User: A tryptophan sits among the helices at the binding site of my target, an AlpA family transcriptional regulator from Desulfobulbaceae. What does an antibody Fv need to fit there?

The target sequence is: MNTNGGLYMKNTDTLLRLSQVEAIVGLKKSKIYNLIQNKEFPEPFRLGKRSVRWTESAVQAWIQSLSSAGQAHPNDCSQGRS

The starting design is: VH: EVQLVESGAEVKKPGASVKVSCKASGYTFTIKLIHWVRQAPGQRLEWMGWIMMSDDSAKYSQKFQDRVTITRDTSASTAYMELSSLRSEDTAIYYCARLVLSVRKVVKPSGEPLEDYWGQGTLVTVSS VL: QSALTQPASVSGSPGQSITISCTGTSSDVGGINYVSWFQQHPGKAPKLMLYDVSTRASGVSSRFSGSKSGNTASLTISGLQAEDEADYYCSSLLLGLRFVFGGGTKLTVL

This is the structural model for those sequences.
């Protein structure tokens, strides 16, 4: 028996507005967007022309990445996923 | 293999400032946040603040925000903590650290546990 | 720092289990904040034992376990050994990525 209705199908991610992201990470809009430009923060997606959102999962993963040890990517041939 | 190496012990007079350095070294490691934590003799740990190494974003404890400045030099992989207007109660060991920022709803535990890294501590003694 | 309240001391005999509590408010322990536990021997830097309430850090014995109920997190050490004698700190991550430590608990092994 497979149960596909358990954790995964009921677990929709929370969508965050910019002000909520600012409160969680303690950074203001200009700093967040500077980090995005430098590819150091998850990009939002758009809901229409003036609304942007982040998934809570993306923000949480970014927070975790600030403390992850051993994520070195040596410039030699050896990579973790290959 | 990640190491945080702090500058040597310091003796200061009241009213002076002290600047402690923390150099990150090790195999091709990117350290994103450096925290500063102090401990006066026989006292509890006190979090002072952090700095993001990618830019100069910093966050300070409310207790210290008027007297502490945390900076970094990314080319040297070094963070600095400067505490001004020193008083005798600032006599303490000052640690830099890379702390685990664990949050709920992390969706990809790799199965590999995390660990923290601490500098060896810098004793700052403030005496007349 | 926000108040994270720990008992000042606890004691136990070798082989027993002991529990150290860490109590905060709903915005500290029970809300978006997750609790970590640190061990500190005299003259040494602290060492992370548990994070995310119950996840053991690298190299930490399974004798160390953690739980949370409401606004109280608990560190349990089973099979108490002399080397477990140390100071133990809880910590929490607050909104704005601000850290806070508890007052610490001295564990004595009798």
């Amino acid at each position: 028996m497979n149960t596909n209705g358990g954790l995964y199908m009921k677990n929709t991610d929370t969508l965050l507005r910019l002000s909520q992201v600012e409160a969680i990470v303690g950074l203001k809009k200009s700093k967040i967007y500077n980090l995005i430009q430098n590819k150091e923060f998850p990009e939002p997606f758009r809901l229409g022309k003036r609304s942007v959102r982040w998934t809570e999962s993306a923000v949480q993963a970014w927070i975790q990445s600030l403390s992850s040890a051993g994520q070195a990517h040596p410039n030699d041939c050896s990579q973790g996923r290959s | 293999e990640v190491q945080l190496v702090e500058s040597g012990a310091e003796v200061k007079k009241p009213g002076a400032s002290v600047k402690v350095s923390c150099k990150a070294s090790g195999y091709t490691f990117t350290i994103k946040l450096i925290h500063w934590v102090r401990q006066a003799p026989g006292q509890r740990l006190e979090w002072m603040g952090w700095i993001m190494m990618s830019d100069d974003s910093a966050k300070y404890s409310q207790k210290f925000q008027d007297r502490v400045t945390i900076t970094r030099d990314t080319s040297a992989s070094t963070a600095y903590m400067e505490l001004s207007s020193l008083r005798s109660e600032d006599t303490a060991i000052y640690y830099c650290a890379r702390l685990v920022l664990s949050v709920r709803k992390v969706v990809k535990p790799s199965g590999e546990p995390l660990e923290d890294y601490w500098g060896q501590g810098t004793l700052v003694t403030v005496s007349s | 720092q926000s108040a994270l309240t720990q008992p000042a001391s606890v004691s136990g005999s070798p082989g027993q289990s002991i529990t150290i509590s860490c109590t905060g408010t709903s915005s500290d322990v029970g809300g978006i904040n997750y609790v970590s536990w640190f061990q500190q021997h005299p003259g040494k830097a602290p060492k992370l034992m548990l994070y995310d309430v119950s996840t053991r850090a690298s190299g930490v014995s399974s004798r160390f376990s953690g739980s949370k109920s409401g606004n109280t997190a608990s560190l349990t050490i089973s099979g108490l050994q002399a080397e477990d004698e140390a100071d133990y700190y809880c910590s929490s991550l607050l909104l704005g990525l601000r850290f806070v430590f508890g007052g610490g608990t001295k564990l004595t092994v009798l």

Reply: All structures here are computed, and every verdict on binding comes from a prediction rather than a measurement. Numbering is sequential along each chain. HC and LC mark the antibody's heavy and light chains, and residues without a prefix belong to the target. Each variant builds on the best design so far and is compared with it.

User: What does HC T28I/HC L114F/LC L97V do?

Reply: It is predicted to impair binding severely. In the starting design, LC L97 in CDR-L3 rests against hydrophobic V25 and I63, while HC T28 in CDR-H1 and HC L114 in CDR-H3 only graze the target. The variant cannot be placed reliably. Shortening the leucine may cost a hydrophobic contact, but any of the changes could be responsible.

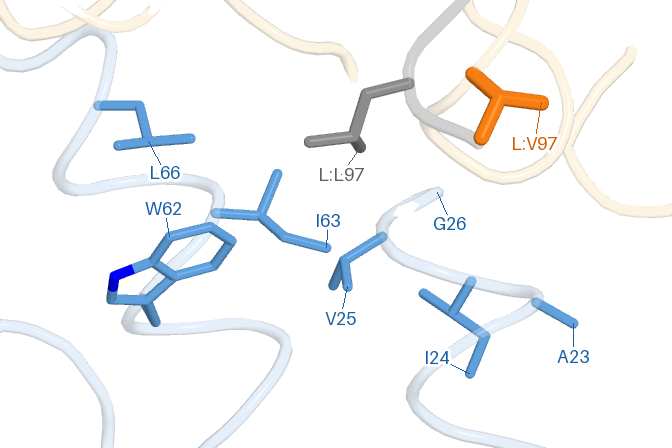
LC L97V is overlaid on the earlier pose, with the old side chain gray, the new one orange, and target residues including V25 and I63 blue. Only one of the repeated predictions is pictured each time, with dashes for its possible hydrogen bonds; some don't hold up in repeat predictions, and the text doesn't count them.

User: And HC W50V/HC D55Q/LC G96L?

Reply: Predicted binding is greatly reduced. The backbone of LC G96 originally hydrogen-bonds to the backbones of A23 and I24. In CDR-H2, HC W50 brushes L27, and HC D55 brushes K31 and L35. No dependable pose emerges afterward. Glycine, having no side chain, may allow a close approach that leucine prevents.

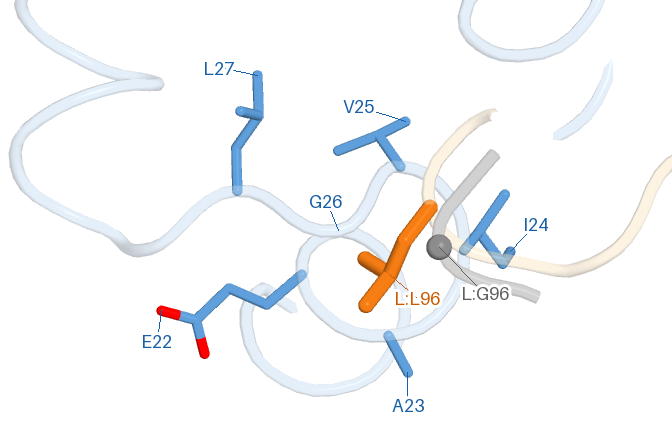
LC G96L is laid onto the earlier pose beside target A23, I24 and V25.

User: How does HC L99F/HC L101D/LC L97V fare?

Reply: It scores far below the starting design, with no trustworthy pose. In CDR-H3, HC L99 hardly meets S67, but HC L101 lies against L66 and S67. Aspartate there would put a charge beside a hydrophobic side chain, a plausible cost that cannot be separated from the other changes.

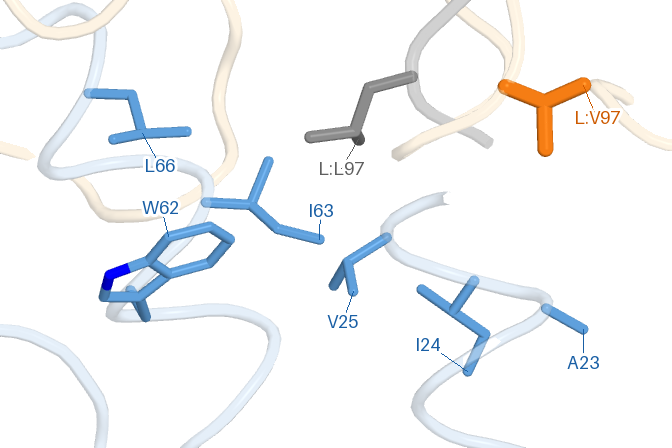
LC L97V appears on the earlier pose near target V25, W62, I63 and L66.

User: What about HC F29M alone?

Reply: Predicted binding is essentially unchanged, so the starting design stays. The CDR-H1 phenylalanine touches A69 and G70, while methionine keeps only A69 in a shifted pose. The aromatic ring seems dispensable here.

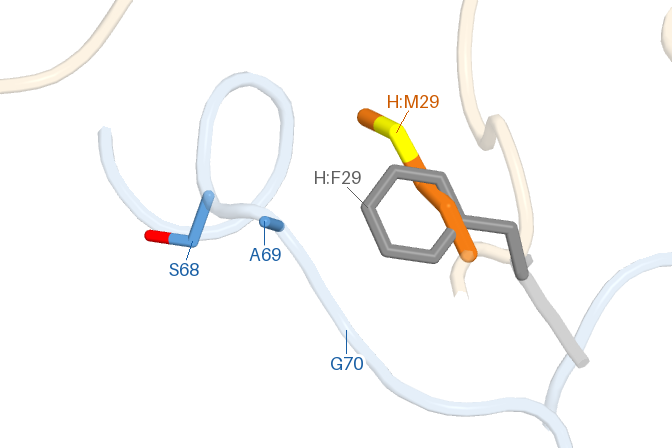
HC F29M is shown with target S68, A69 and G70, the old binder laid onto the new pose.

User: What happens with HC Y27H/HC L114F/LC L97A?

Reply: The modelled interaction gets much weaker, and the pose becomes uncertain. HC Y27 in CDR-H1 only skims A72, and HC L114 is similarly peripheral. Alanine at LC 97 removes most of the side chain that meets V25 and I63, making it a likely, though unproven, cause.

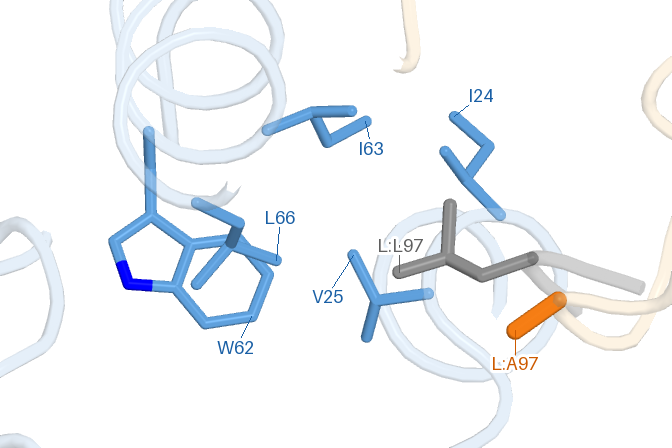
LC L97A is superimposed on the earlier pose near target V25 and I63.

User: And HC S54R/LC G96L?

Reply: This pair scores far below the start. HC S54 in CDR-H2 lies at the fringe of L35 and E40, and without a reliable pose the arginine's effect is unknown. Leucine may again disrupt the backbone pairing of LC G96 with A23 and I24.

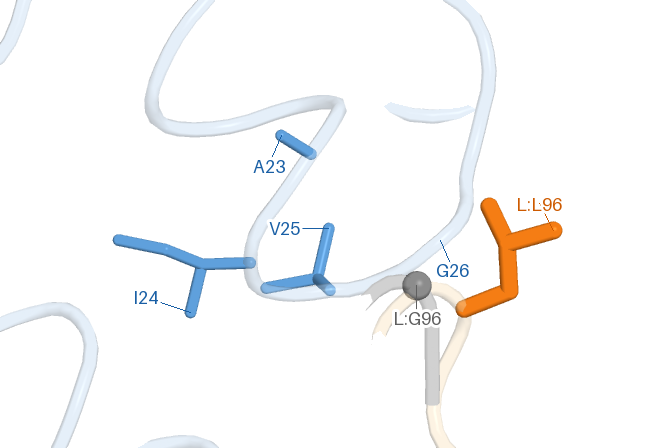
LC G96L is shown beside target A23, I24, V25 and G26.

User: What does HC G111T do?

Reply: It is predicted to improve binding and is carried forward. Neither residue at this CDR-H3 position makes steady contact with the target, but the pose shifts. HC R104 gains a salt bridge to E56, and HC K105 gains one to D13. HC V103 moves from Q60 to Q64, where HC V106 loses its hold. Threonine is less flexible than glycine, so it may act by shaping the loop.

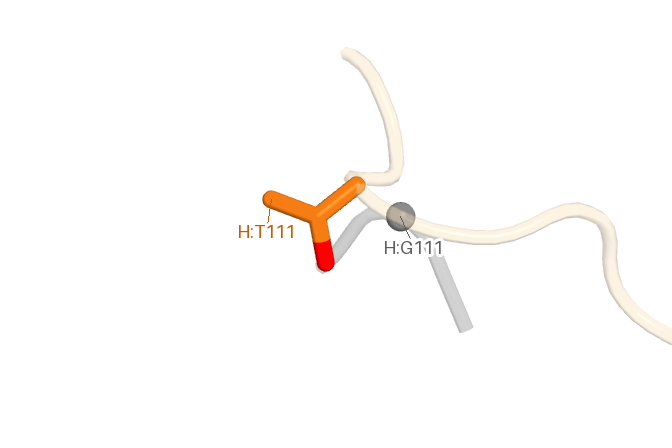
HC G111T is shown with no target residue close enough to draw.

User: What about the neighbouring HC E112H?

Reply: It scores about level with the best design so far and is not kept. The pose moves, but neither glutamate nor histidine steadily engages the target, so the negative charge appears to matter little.

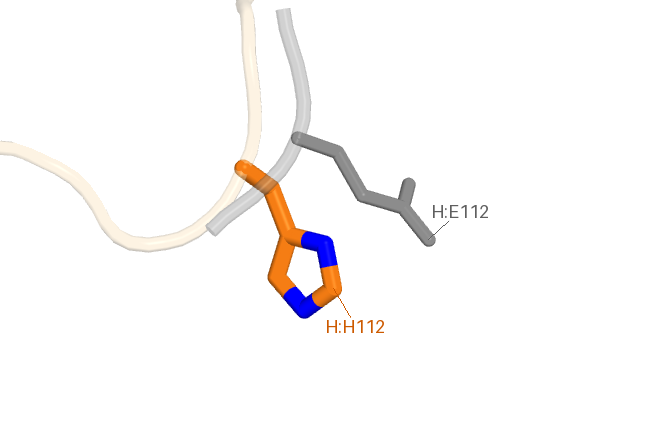
HC E112H appears without any target residue in drawing range.

User: How does HC T30S/HC L114Y do?

Reply: Predicted binding is reduced. Where HC L114 only brushes S67, tyrosine lies against Q64 and S67 and hydrogen-bonds to Q64. However, HC 30 in CDR-H1 loses its backbone hydrogen bond with G70, and the shifted pose gives up other contacts, including the bond from HC K59 to G26. These losses may outweigh the local gain.

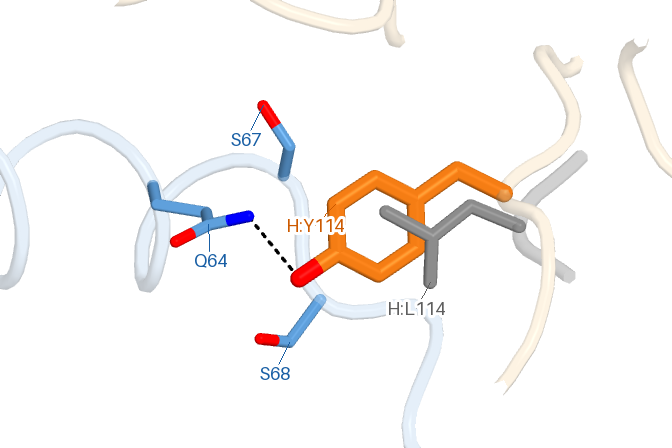
HC L114Y is shown with target Q64, S67 and S68.

User: And HC S54D/HC V107L?

Reply: The modelled interaction gets far weaker. Aspartate replaces a neutral serine close to E40, where like charges should repel. In CDR-H3, HC V107 sits against S57 and A61, whereas leucine only grazes S57. The pose shifts, separating HC M52 from W62 and breaking the salt bridges to K31 and D13. Either change could be responsible.

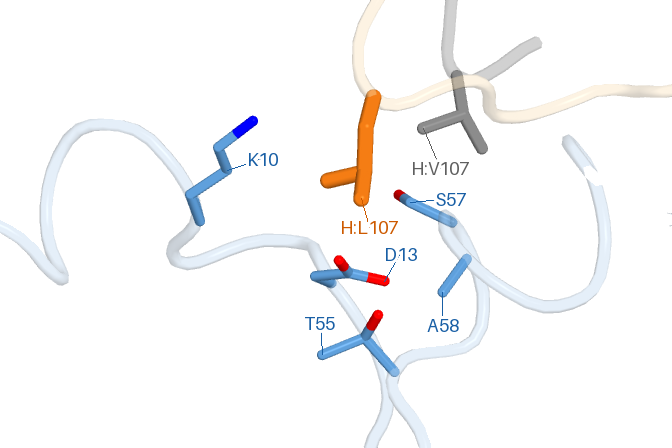
HC V107L is shown near target D13, T55 and S57, the old binder overlaid on the new pose.

User: What does LC L97F do by itself?

Reply: It is predicted to impair binding sharply. Leucine fits against V25 and I63 and shares a backbone hydrogen bond with I24, while phenylalanine yields no credible pose. The spot seems to need a particular shape as well as hydrophobicity.

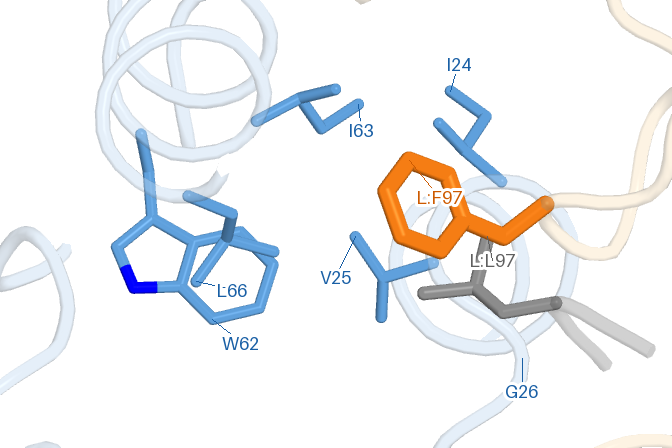
LC L97F is shown among target V25, W62, I63 and L66.

User: And LC G96F by itself?

Reply: It scores far below the best design so far. The glycine's backbone pairing with A23 and I24 gives way to an unsettled pose. This isolates the position and, together with the leucine variants, suggests there is no room for bulk.

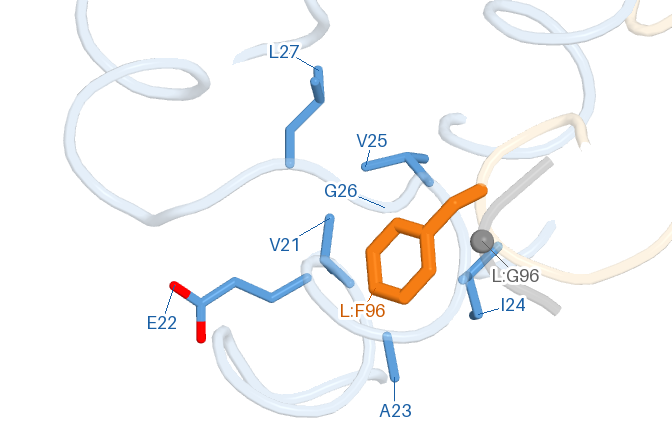
LC G96F is placed on the earlier pose beside target A23, I24 and their neighbours.

User: What about HC K59M/HC V106M/HC E112H?

Reply: Predicted binding is improved, and all three changes are kept. In CDR-H2, HC M59 stays against G26, though without the lysine's hydrogen bond. HC M106 reaches E56, where valine only skims Q64, and HC H112 now brushes H73. The pose shifts, and HC K105 loses its salt bridge to D13. Methionine's longer reach at HC 106 may help, but no single change can be credited.

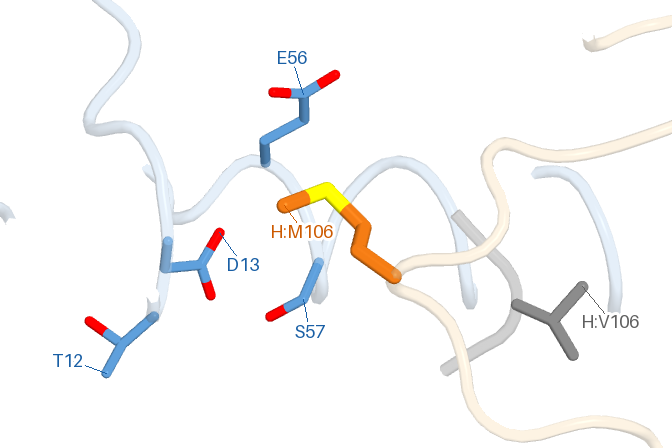
HC V106M is shown near target E56 and S57, with the old binder on the new pose.

User: How does HC L114Y/LC L93R fare?

Reply: The modelled interaction gets stronger, making this the best design so far. HC L114 contacts just S68, while the broad tyrosine ring spans Q64, S67, S68 and A69. In CDR-L3, LC 93 stays marginal, adding a light touch on Q60 to that on I63. As the pose adjusts, HC R104 settles against E56 and HC V107 against Q64. The same tyrosine appears in the weaker variant with HC T30S, so the accompanying changes seem to matter.

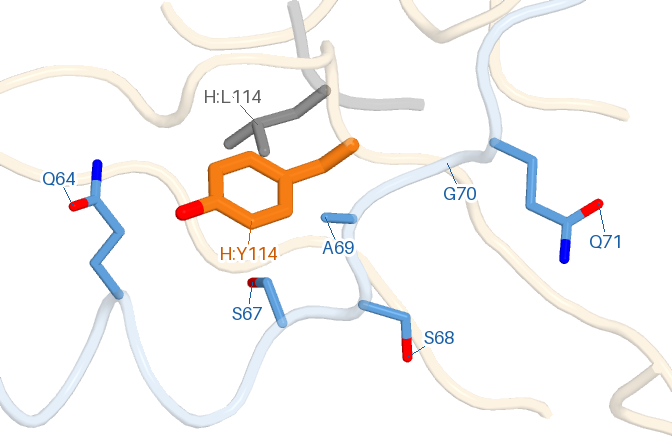
HC L114Y is shown alongside target Q64, S67, S68 and A69.

User: What happens with HC M52F/HC M59K/HC M106V?

Reply: Predicted binding falls steeply. Phenylalanine at HC 52 in CDR-H2 keeps W62 but trades L27 for L66. The restored lysine touches G26 without its former hydrogen bond, and the valine keeps S57 but loses E56. Although LC Y34 gains a hydrogen bond to Q60, the HC R104 backbone loses its own, and HC V107 leaves Q64. A looser CDR-H3 may contribute, but the contacts do not explain the size of the drop.

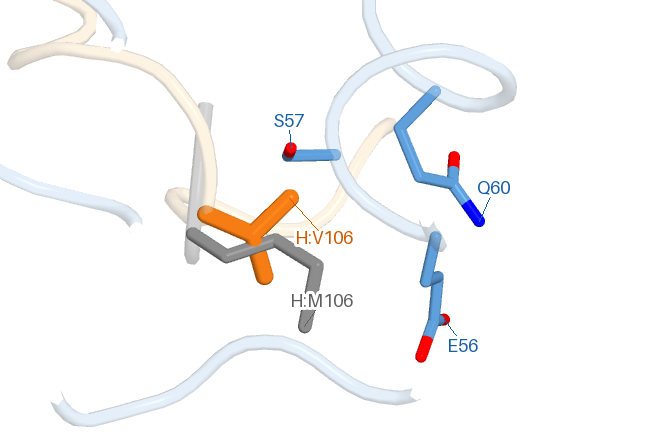
HC M106V is shown with target E56, S57 and Q60, the old binder superimposed on the new pose.

User: And HC M106V/LC L97M?

Reply: This scores below the best design so far. Valine at HC 106 gives up the methionine's contacts with E56 and S57. LC M97 keeps V25 and I63 and adds W62 and L66. Yet the pose shifts, parting HC W50 from G26 and HC V107 from Q64, and breaking the HC R104 backbone bond to Q60.

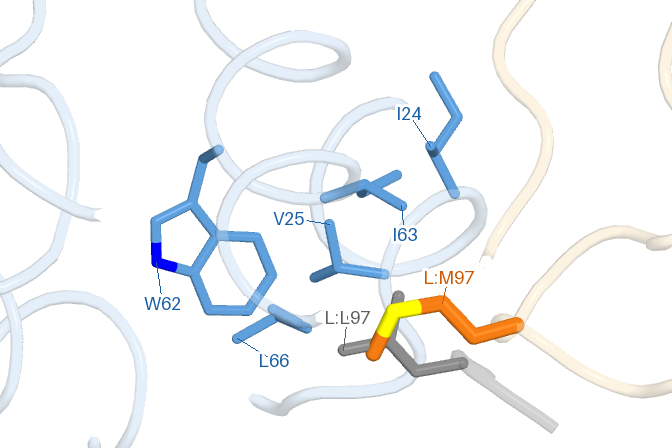
LC L97M is shown amid target V25, W62, I63 and L66.

User: What does LC L97M do alone?

Reply: It is predicted to impair binding. Methionine again reaches W62 and L66, and its backbone bonds with I24, but the same contacts at G26, Q60 and Q64 disappear. Touching more of the target locally may come at the price of displacing the heavy chain.

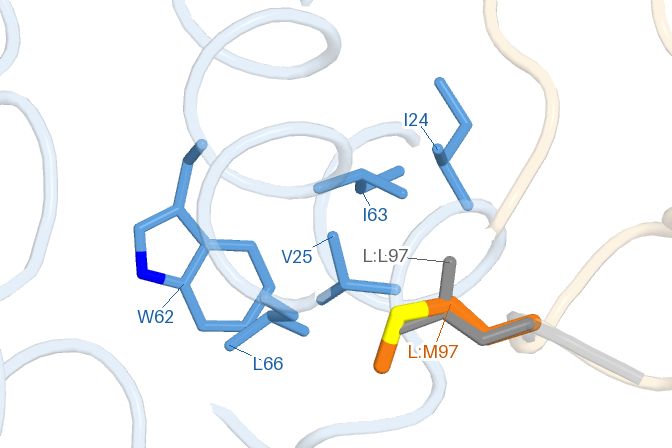
LC L97M appears near target I24, W62 and L66, with the old binder laid onto the new pose.

User: And HC M52F/LC L97M?

Reply: The modelled interaction gets weaker, so neither change is kept. HC F52 meets K31, W62 and L66 but leaves L27, and LC M97 again spreads onto W62 and L66. The K31 salt bridge passes from HC D56 to HC D55. The HC R104 backbone bond to Q60 is lost once more, hinting that it marks the favored pose.

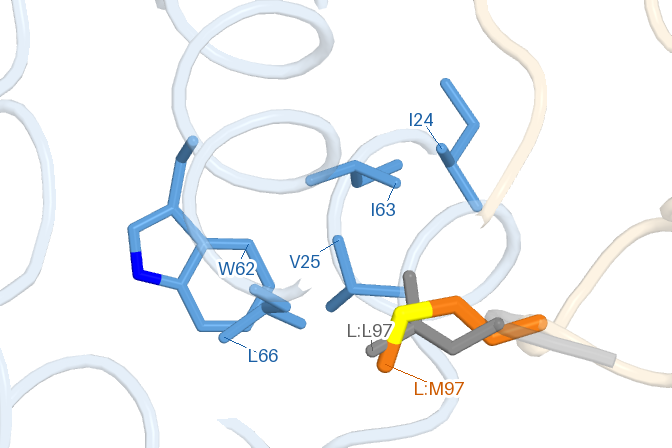
LC L97M is drawn with target I24, V25, W62, I63 and L66.

User: Which design comes out best overall?

Reply: The one carrying HC K59M/HC V106M/HC G111T/HC E112H/HC L114Y/LC L93R. Its predicted binding is far better than the starting design's, and its interface is modelled with confidence.

Its sequence is: VH: EVQLVESGAEVKKPGASVKVSCKASGYTFTIKLIHWVRQAPGQRLEWMGWIMMSDDSAMYSQKFQDRVTITRDTSASTAYMELSSLRSEDTAIYYCARLVLSVRKMVKPSTHPYEDYWGQGTLVTVSS VL: QSALTQPASVSGSPGQSITISCTGTSSDVGGINYVSWFQQHPGKAPKLMLYDVSTRASGVSSRFSGSKSGNTASLTISGLQAEDEADYYCSSRLLGLRFVFGGGTKLTVL

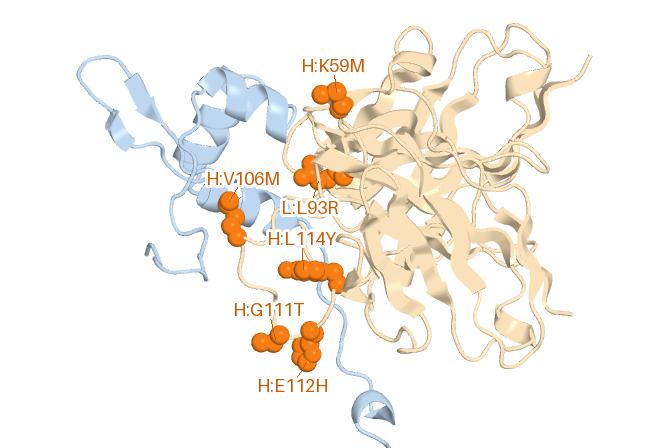
The whole final complex is shown with the target pale blue, the binder pale orange, and side chains that differ from the start as orange spheres.

User: So what does this target want from a binder?

Reply: In CDR-L3, the predictions favor glycine at LC 96, pairing with the backbones of A23 and I24, and leucine at LC 97 against V25 and I63. They favor hydrophobic side chains over W62, I63 and L66, supplied by HC L33, HC M52, HC L101 and HC V103, with salt bridges from HC D56 to K31 and HC R104 to E56.

The favored CDR-H3 follows the target helix, with methionine at HC 106, valine at HC 107 and the HC R104 backbone bonded to Q60. Threonine at HC 111 seems to help indirectly, and tyrosine at HC 114 covers the helix end and the loop beyond. Support for the side chains at HC 106, HC 107 and HC 114 comes only from combined changes.

The predictions argue against bulk at LC 96 and against phenylalanine or methionine at LC 97. Less certainly, they disfavor shorter side chains at LC 97, aspartate at HC 101 or near E40, and phenylalanine at HC 52. Added contacts seem worthwhile only when the rest of the modelled interface holds together.